A nanobody against the N-terminal domain of a mycobacterial acyl-CoA dehydrogenase

The surface this nanobody covers is mostly helical, with adjoining loops, and mixes acidic side chains with nonpolar patches. It belongs to an acyl-CoA dehydrogenase N-terminal domain protein from Mycobacteriaceae. All structures and binding effects described here are computed predictions, not experimental findings.

Target sequence: MDRFELRRLDYSLTEDHTALQNAYRQFFKAHCPIETVRAAEPSGFDKNLWERLCAMGATTMAVPESWGGDGATLVDLTLVAEEIGRSLAPVPWIDHVCAARLLARLGAVEADVVSGKQLAALDVQVESGTGARLIPSGSIADQIVVRDRESVVQLTFATRPAKVDNIGRLPMAWVDPAAADTRTVLADGRMGRGITDARLTSGGC

Starting nanobody: QVQLVETGGGLVQPGGSLRLSCTASGFASGSSVKTWYRQAPGKQRELVAVIVGEESIPNYTDSVRGRFTISRDNTKNMVYLQMNSLKPEDTAVYYCNVRFSDSWGQGTQVTVSS

Structure prediction before any mutation:
């Protein structure tokens, strides 16, 4: 590697990274003005903005190609996350992407989750615990992935849990696994622990 | 398996126009980023144009801005590059791609010569 290549690596976003960043920056400038952010404060979620963001492929890009995604790198995902933050966009993209990637690793990701037509949320905190837990996207998620003792389970609710007040204006809710209408075990015992531990060490989310 | 087929290249005089087409198949419609690249003889492949979604403003390398237009038709999984005011410097093999894919088509030759 010559001196020019070493210096370039020291400062590098490639032209491809910059093009991606500019596309999302322009998207949020056009579709997420401050009025949109303010209008979304009561619920913490703007469904129309979310649908437009998904039509950009923002959720699909985060999922491995083997599951119908684009297999974007963590650098690519970080660039999109930065533009979401810059615009204060009231969309649960980070939470959804983390859930979708965990579901993909567990072999349980659905096409509607990849596309963002169904919202996923997750809480796979440190093991143990069977009670209600506070989940950042809990009032809007269609499916919620939690750790329940030694298992990782997928929950659905016929009536979504009610949003709780919070400083961040997030669509947070208390989610009680015992109150779920459906409960599906995605991983059990050592498999469940190993997968959640690997997520923390892999840097996925 | 993603398969990419580029068409629409040819020989054209300076100042002329061409419209390139790209079909992607073997793919659920999930890619968020469609691109055109080009490679001139003896040079590395370079980015020409990017379109991320139907509602995004496309991005272009400076040398083609104002002359080339990228567009997409997601129902047909097609990507287009309208090239106007062509210059000899635009002579290259043109490739479409999905930004994150390792698959490449054979490309389509564009030659701008008097």
């Amino acid at each position: 590697m010559d001196r020019f290549e070493l210096r370039r690596l020291d400062y590098s976003l490639t032209e491809d990274h910059t093009a991606l960043q500019n596309a999302y920056r322009q998207f949020f400038k056009a579709h997420c003005p401050i009025e949109t952010v303010r209008a979304a404060e009561p619920s913490g979620f703007d469904k129309n903005l979310w649908e437009r963001l998904c039509a950009m492929g923002a959720t699909t890009m985060a999922v491995p190609e083997s599951w119908g995604g684009d297999g974007a790198t963590l650098v690519d995902l970080t660039l999109v996350a930065e533009e979401i933050g810059r615009s204060l966009a009231p969309v649960p993209w980070i939470d959804h992407v983390c859930a979708a990637r965990l579901l993909a690793r567990l072999g349980a990701v659905e096409a509607d989750v990849v596309s963002g037509k169904q919202l996923a949320a997750l809480d796979v905190q440190v093991e143990s615990g069977t009670g209600a837990r506070l989940i950042p996207s809990g009032s809007i998620a269609d499916q919620i992935v939690v750790r329940d003792r030694e298992s990782v389970v997928q929950l659905t609710f016929a009536t979504r849990p009610a949003k709780v007040d919070n400083i961040g204006r997030l669509p947070m809710a208390w989610v009680d696994p015992a109150a779920a209408d459906t409960r599906t075990v995605l991983a059990d015992g050592r498999m469940g622990r190993g997968i959640t531990d690997a997520r923390l060490t892999s840097g996925g989310c | 398996q993603v398969q990419l087929v580029e068409t629409g290249g040819g020989l054209v005089q300076p100042g002329g126009s061409l419209r390139l087409s790209c079909t992607a198949s073997g793919f659920a419609s999930g890619s968020s980023v469609k691109t055109w690249y080009r490679q001139a003889p003896g040079k590395q492949r370079e980015l020409v144009a990017v379109i991320v979604g139907e509602e995004s403003i496309p991005n272009y390398t400076d040398s083609v801005r104002g002359r080339f237009t990228i567009s997409r038709d997601n129902t047909k999984n097609m990507v287009y590059l309208q090239m106007n005011s062509l210059k000899p410097e635009d002579t290259a093999v043109y490739y479409c791609n999905v930004r994150f894919s390792d698959s490449w088509g054979q490309g389509t030759q564009v030659t701008v010569s008097s």

Numbering runs sequentially along each chain, not by an antibody scheme. At the start, the binder's framework meets target E15 and D16, while CDR2 lies across target A19, A23, Y24 and M56 and reaches H31 and R52. CDR1 touches target D70, and CDR3 spans target D16, M61, D70, A72 and D76. This design is the first lead. Each mutant is made from the current lead and compared with it, and every replacement is in the binder.

The first mutant combines G30->S in CDR1 with R99->L in CDR3 and is predicted to bind more weakly. Position 30 has no steady contact either way. R99 packs on target D16, hydrogen-bonds to its backbone and forms a salt bridge with D76; leucine keeps none of this. Binder E55 also loses its hydrogen bond to target H31. Losing the arginine is the likelier cause, though the two replacements are not separated.

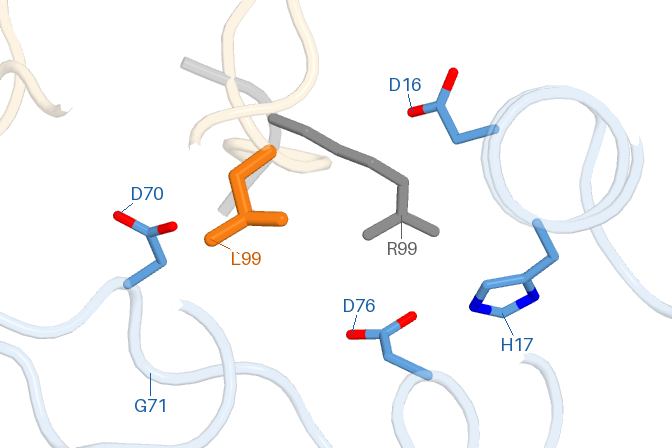
R99->L near target D16, D70 and D76, with the old side chain gray, the new one orange and target residues blue. Here and below, any dashes link polar atoms that lie close in one sampled model; the discussion ignores those that don't recur across predictions.

F100->K in CDR3 is predicted to impair binding. The phenylalanine rests against target M61, D70, A72 and D76, whereas the lysine mutant cannot be placed with confidence. Despite the nearby acids, this site probably suits a broad nonpolar ring better than a flexible, charged chain.

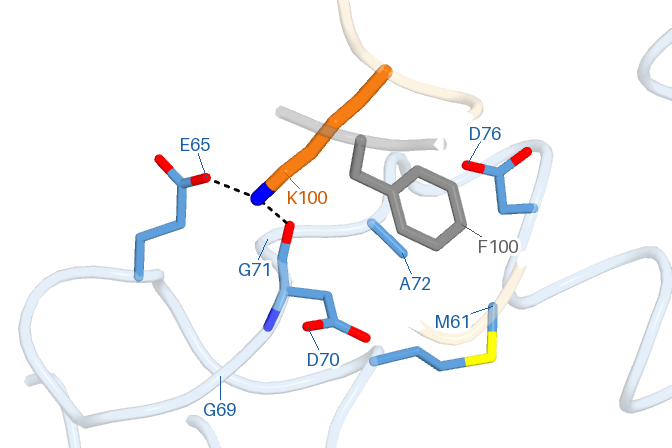
F100->K with target M61, D70, A72 and D76.

S101->R, also in CDR3, comes out ahead in the prediction. Serine only grazes target E65, while arginine packs against it and forms a salt bridge. Length and positive charge appear well matched to this acidic loop. The mutant becomes the current lead.

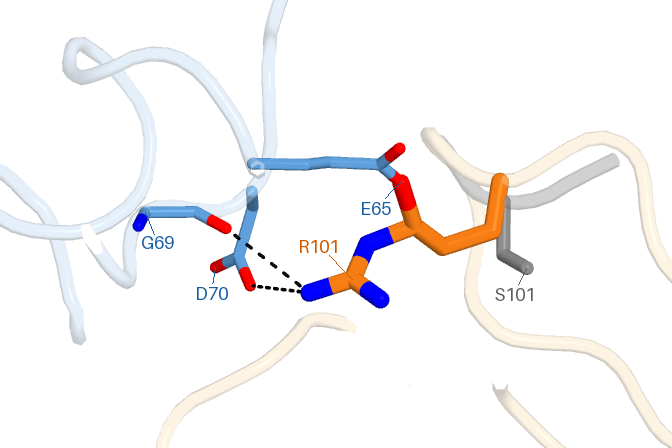
S101->R beside target E65, G69 and D70.

With G53->T in CDR2, the nanobody is predicted to bind more weakly. Glycine lies lightly against target A55 and M56. Threonine packs on M56, but binder V52 loses target Y24 and binder S56 loses target M56. A side chain here seems to cost its neighbors more than it adds.

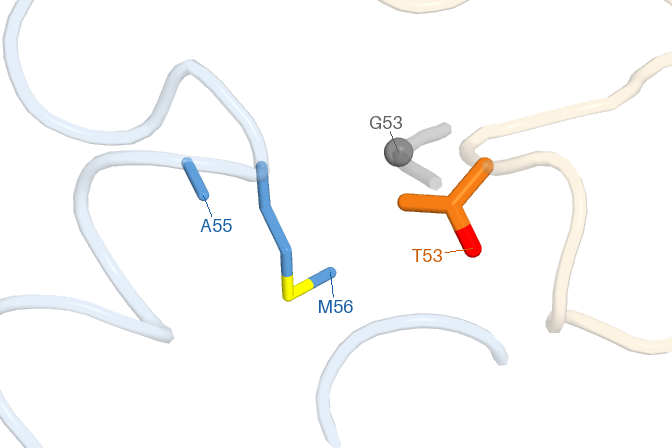
G53->T next to target A55 and M56.

The adjacent replacement E54->L is predicted to improve binding. Glutamate hardly meets target A55; leucine packs on it, and the two backbones form a hydrogen bond. Binder I57 now settles against target A23, F27 and M56, while binder S56 gives up its contact with that methionine. A nonpolar residue beside the alanine plausibly helps seat the whole loop. L54 joins R101 in the current lead.

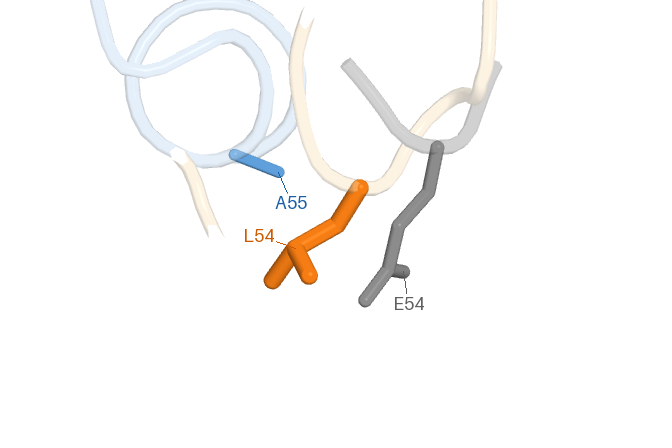
E54->L at target A55.

G53->L comes out far behind in the prediction. Unlike the lightly touching glycine, leucine packs on target M56, but the binder shifts. Binder F100 gains target L20, at the cost of the S32 hydrogen bond to target D70, the Y37 packing on target D16 and the L54 backbone bond. Together with the threonine result, this suggests that the loop needs glycine's small size or backbone freedom.

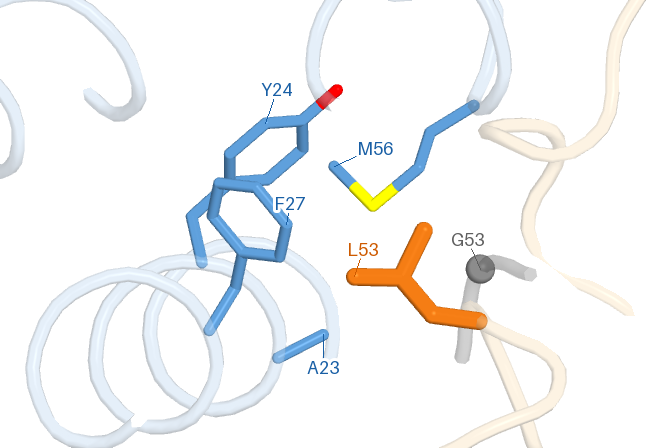
G53->L near target A23, Y24, F27 and M56, with the old binder overlaid on the new pose.

Pairing S32->E in CDR1 with E55->S in CDR2 is predicted to impair binding severely. In the current lead, S32 hydrogen-bonds to target D70, and E55 packs on target F27 and M56 and forms a salt bridge with R52. The mutant has no reliable pose. Glutamate may be repelled by D70, and serine cannot make the salt bridge, but neither can be singled out.

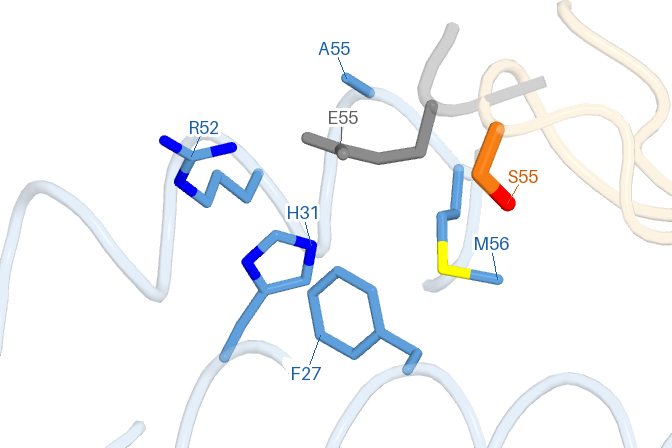
E55->S among target F27, H31, R52 and M56.

E55->D is predicted to bind much more weakly. Aspartate keeps the salt bridge to target R52 but loses the packing on F27 and M56. Binder L54 also lets go of target A55, and I57 of target A23. Charge alone is apparently insufficient: glutamate's extra methylene may let it reach the arginine while the loop stays seated.

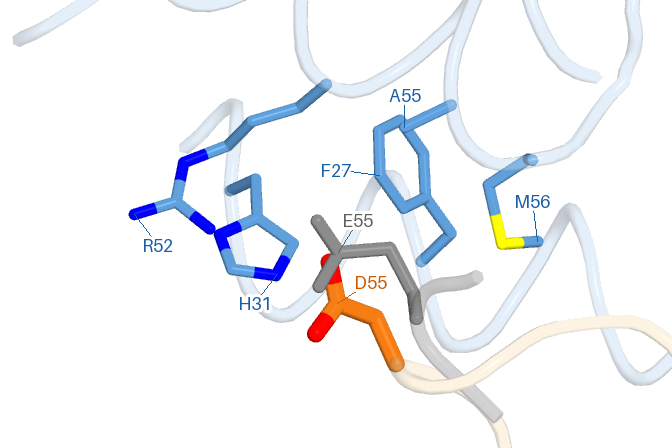
E55->D among target F27, H31, R52 and M56.

The mutant carrying A28->I in CDR1 and R101->T comes out behind in the prediction. Neither residue at 28 holds a steady contact. In the current lead, R101 forms salt bridges with target E65 and D70 and hydrogen-bonds to the backbone of G69; threonine merely brushes E65. The bond from binder S32 to target D70 also disappears. These losses could explain the result, but an indirect effect of I28 remains possible.

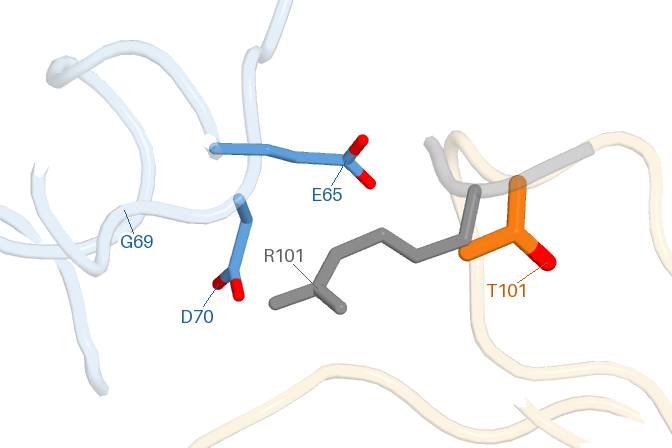
R101->T beside target E65, G69 and D70.

For R99->T, the prediction is much weaker binding. Arginine's links to target D16 and D76 give way to a faint touch on E65. Binder L47 gains a backbone hydrogen bond to target E15 and S56 regains target M56, but L54 loses target A55 and E55 loses target M56. A short, branched residue probably cannot span the gap that arginine fills.

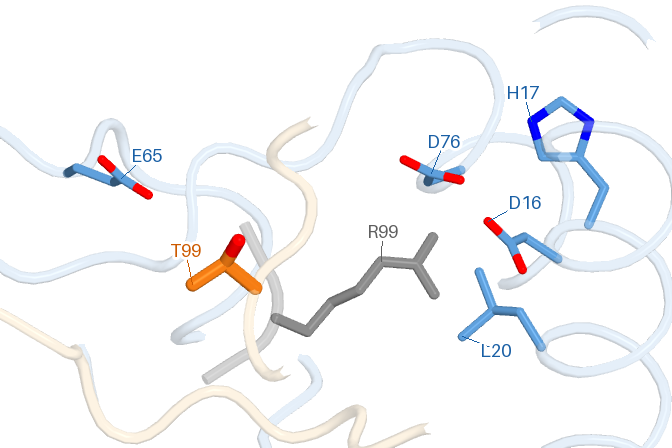
R99->T with target D16, L20, E65 and D76.

V33->H in CDR1 is predicted to impair binding. Both residues only skim target L20, and binder N59 loses its packing on target A19. The contacts at position 33 do not explain the result.

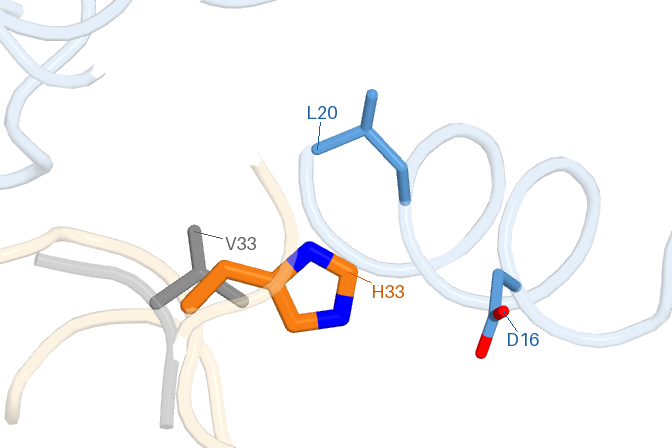
V33->H near target D16 and L20.

S32->H leaves predicted binding about the same. Histidine preserves serine's hydrogen bond to target D70 and adds packing on that residue, with no evident benefit. The current lead keeps serine.

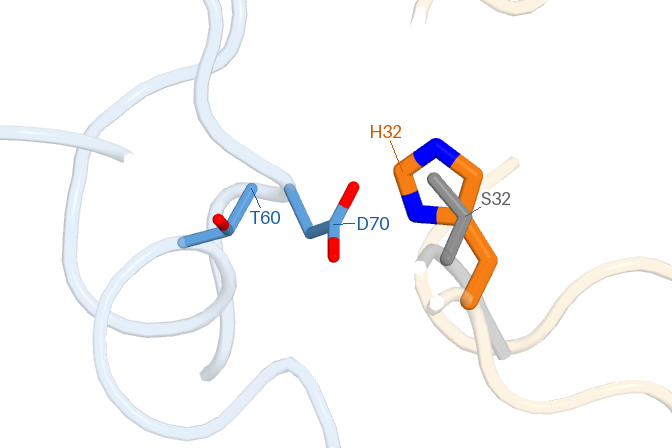
S32->H near target T60 and D70.

Shortening a CDR2 side chain with I57->V is predicted to weaken binding. Isoleucine covers target A23, Q26, F27 and M56, while valine barely reaches Q26. Binder L54 loses both its packing and its backbone bond to target A55, and E55 comes off target M56. Filling this largely nonpolar patch seems to support the rest of the loop.

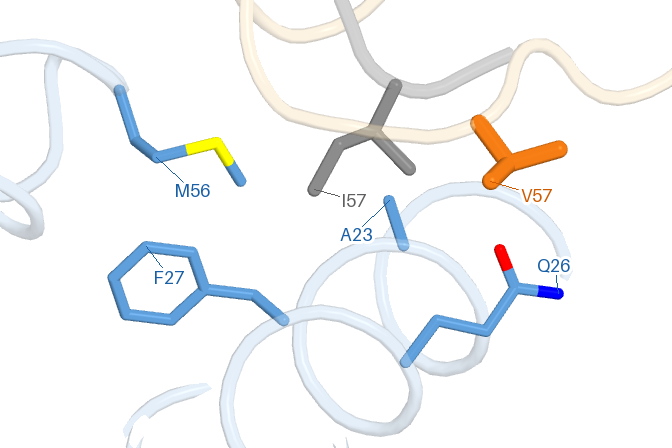
I57->V against target A23, Q26, F27 and M56.

R99->N comes out behind in the prediction. Asparagine packs on target D70 instead of linking D16 and D76. Binder F100 trades target D70 for D16, while I57 loses target A23 and N59 loses target A19. Like leucine and threonine, asparagine may simply lack the reach.

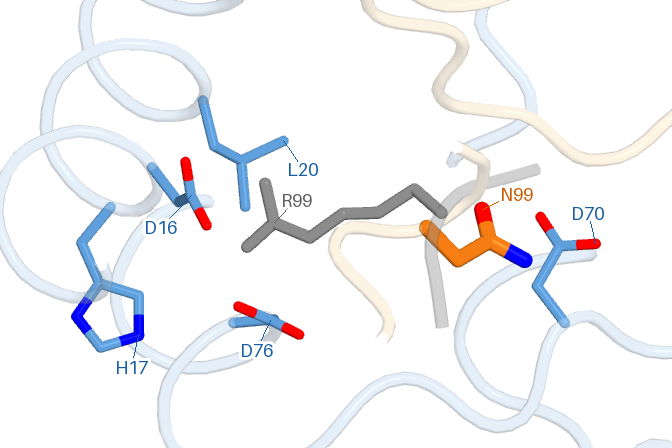
R99->N with target D16, L20, D70 and D76.

Two CDR1 replacements, F27->D and S31->T, are together predicted to improve binding. Binder position 27 has no steady contact before or after. S31 lightly touches target A55, M56, G57 and T60, whereas threonine packs on A55. Its added methyl group could be responsible, but D27 might also act through the shape of the loop. Both enter the current lead.

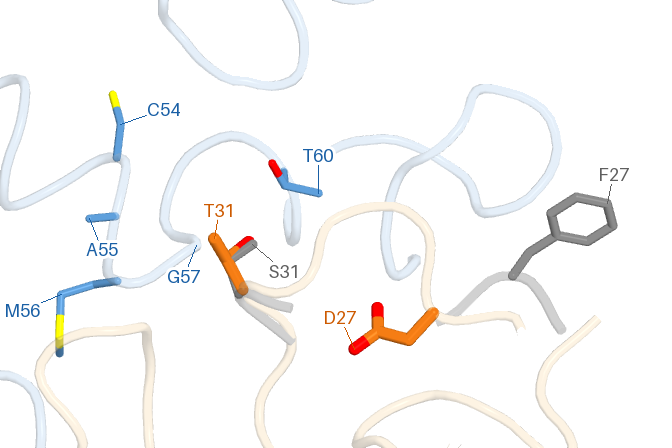
S31->T and F27->D, shown with target A55, M56, G57 and T60.

R99->M together with R101->T makes little difference to predicted binding. Methionine retains arginine's packing on target D16 and L20, without the hydrogen bond or the salt bridge to D76. T101 packs on target E65 and D70 but loses the salt bridges and the bond to G69. Binder F100 gains target L20 and loses G71. Packing may compensate for the missing polar contacts, so the two charges do not appear indispensable in this background. The current lead keeps both arginines.

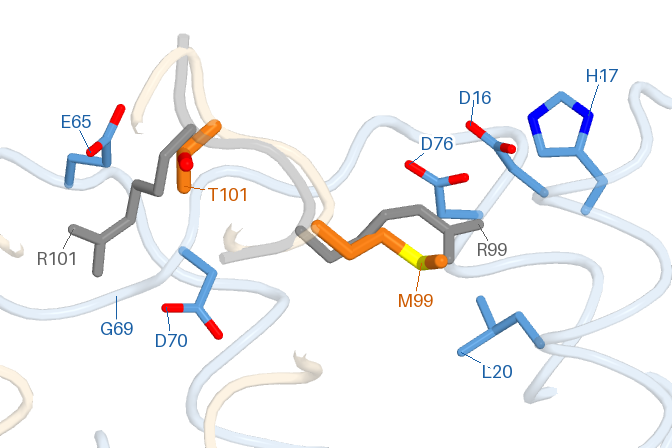
R99->M and R101->T with target D16, L20, E65, D70 and D76.

The best design overall carries F27->D, S31->T, E54->L and S101->R. It is predicted to bind much more tightly than the starting nanobody, and its interface is modelled with confidence.

Final nanobody: QVQLVETGGGLVQPGGSLRLSCTASGDASGTSVKTWYRQAPGKQRELVAVIVGLESIPNYTDSVRGRFTISRDNTKNMVYLQMNSLKPEDTAVYYCNVRFRDSWGQGTQVTVSS

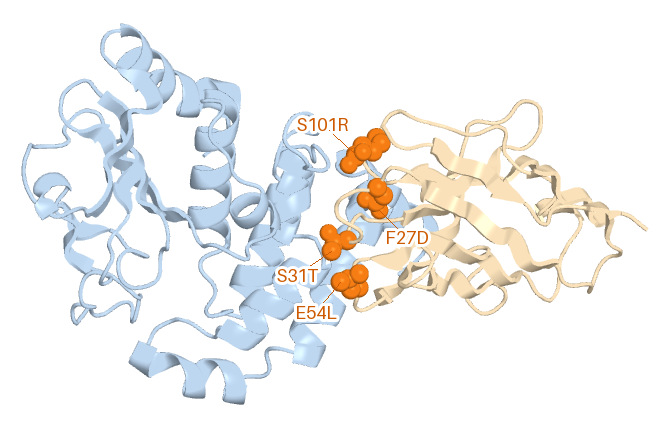
The final complex, with the target pale blue, the binder pale orange and side chains that differ from the start as orange spheres.

The predictions favor a closely seated CDR2: leucine at 54 against target A55, full-length glutamate at 55 reaching target H31 and R52 across M56, and isoleucine at 57 on target A23, Q26, F27 and M56. Around these, binder Y37, L47, V50, V52 and N59 cover the target helix from E15 to A23, although they were not varied. In CDR1, T31 with D27 is favored as a pair, and serine and histidine fare alike at 32.

In CDR3, the predictions favor phenylalanine at 100, against target M61 and the D70 loop, flanked by long side chains. Arginine at 99 links target D16, L20 and D76, and arginine at 101 meets target E65, G69 and D70, though methionine and threonine there are tolerated together. The changes they disfavor are added bulk at G53, shorter residues at 55 or 57, leucine, threonine or asparagine at 99, lysine at 100 and histidine at 33.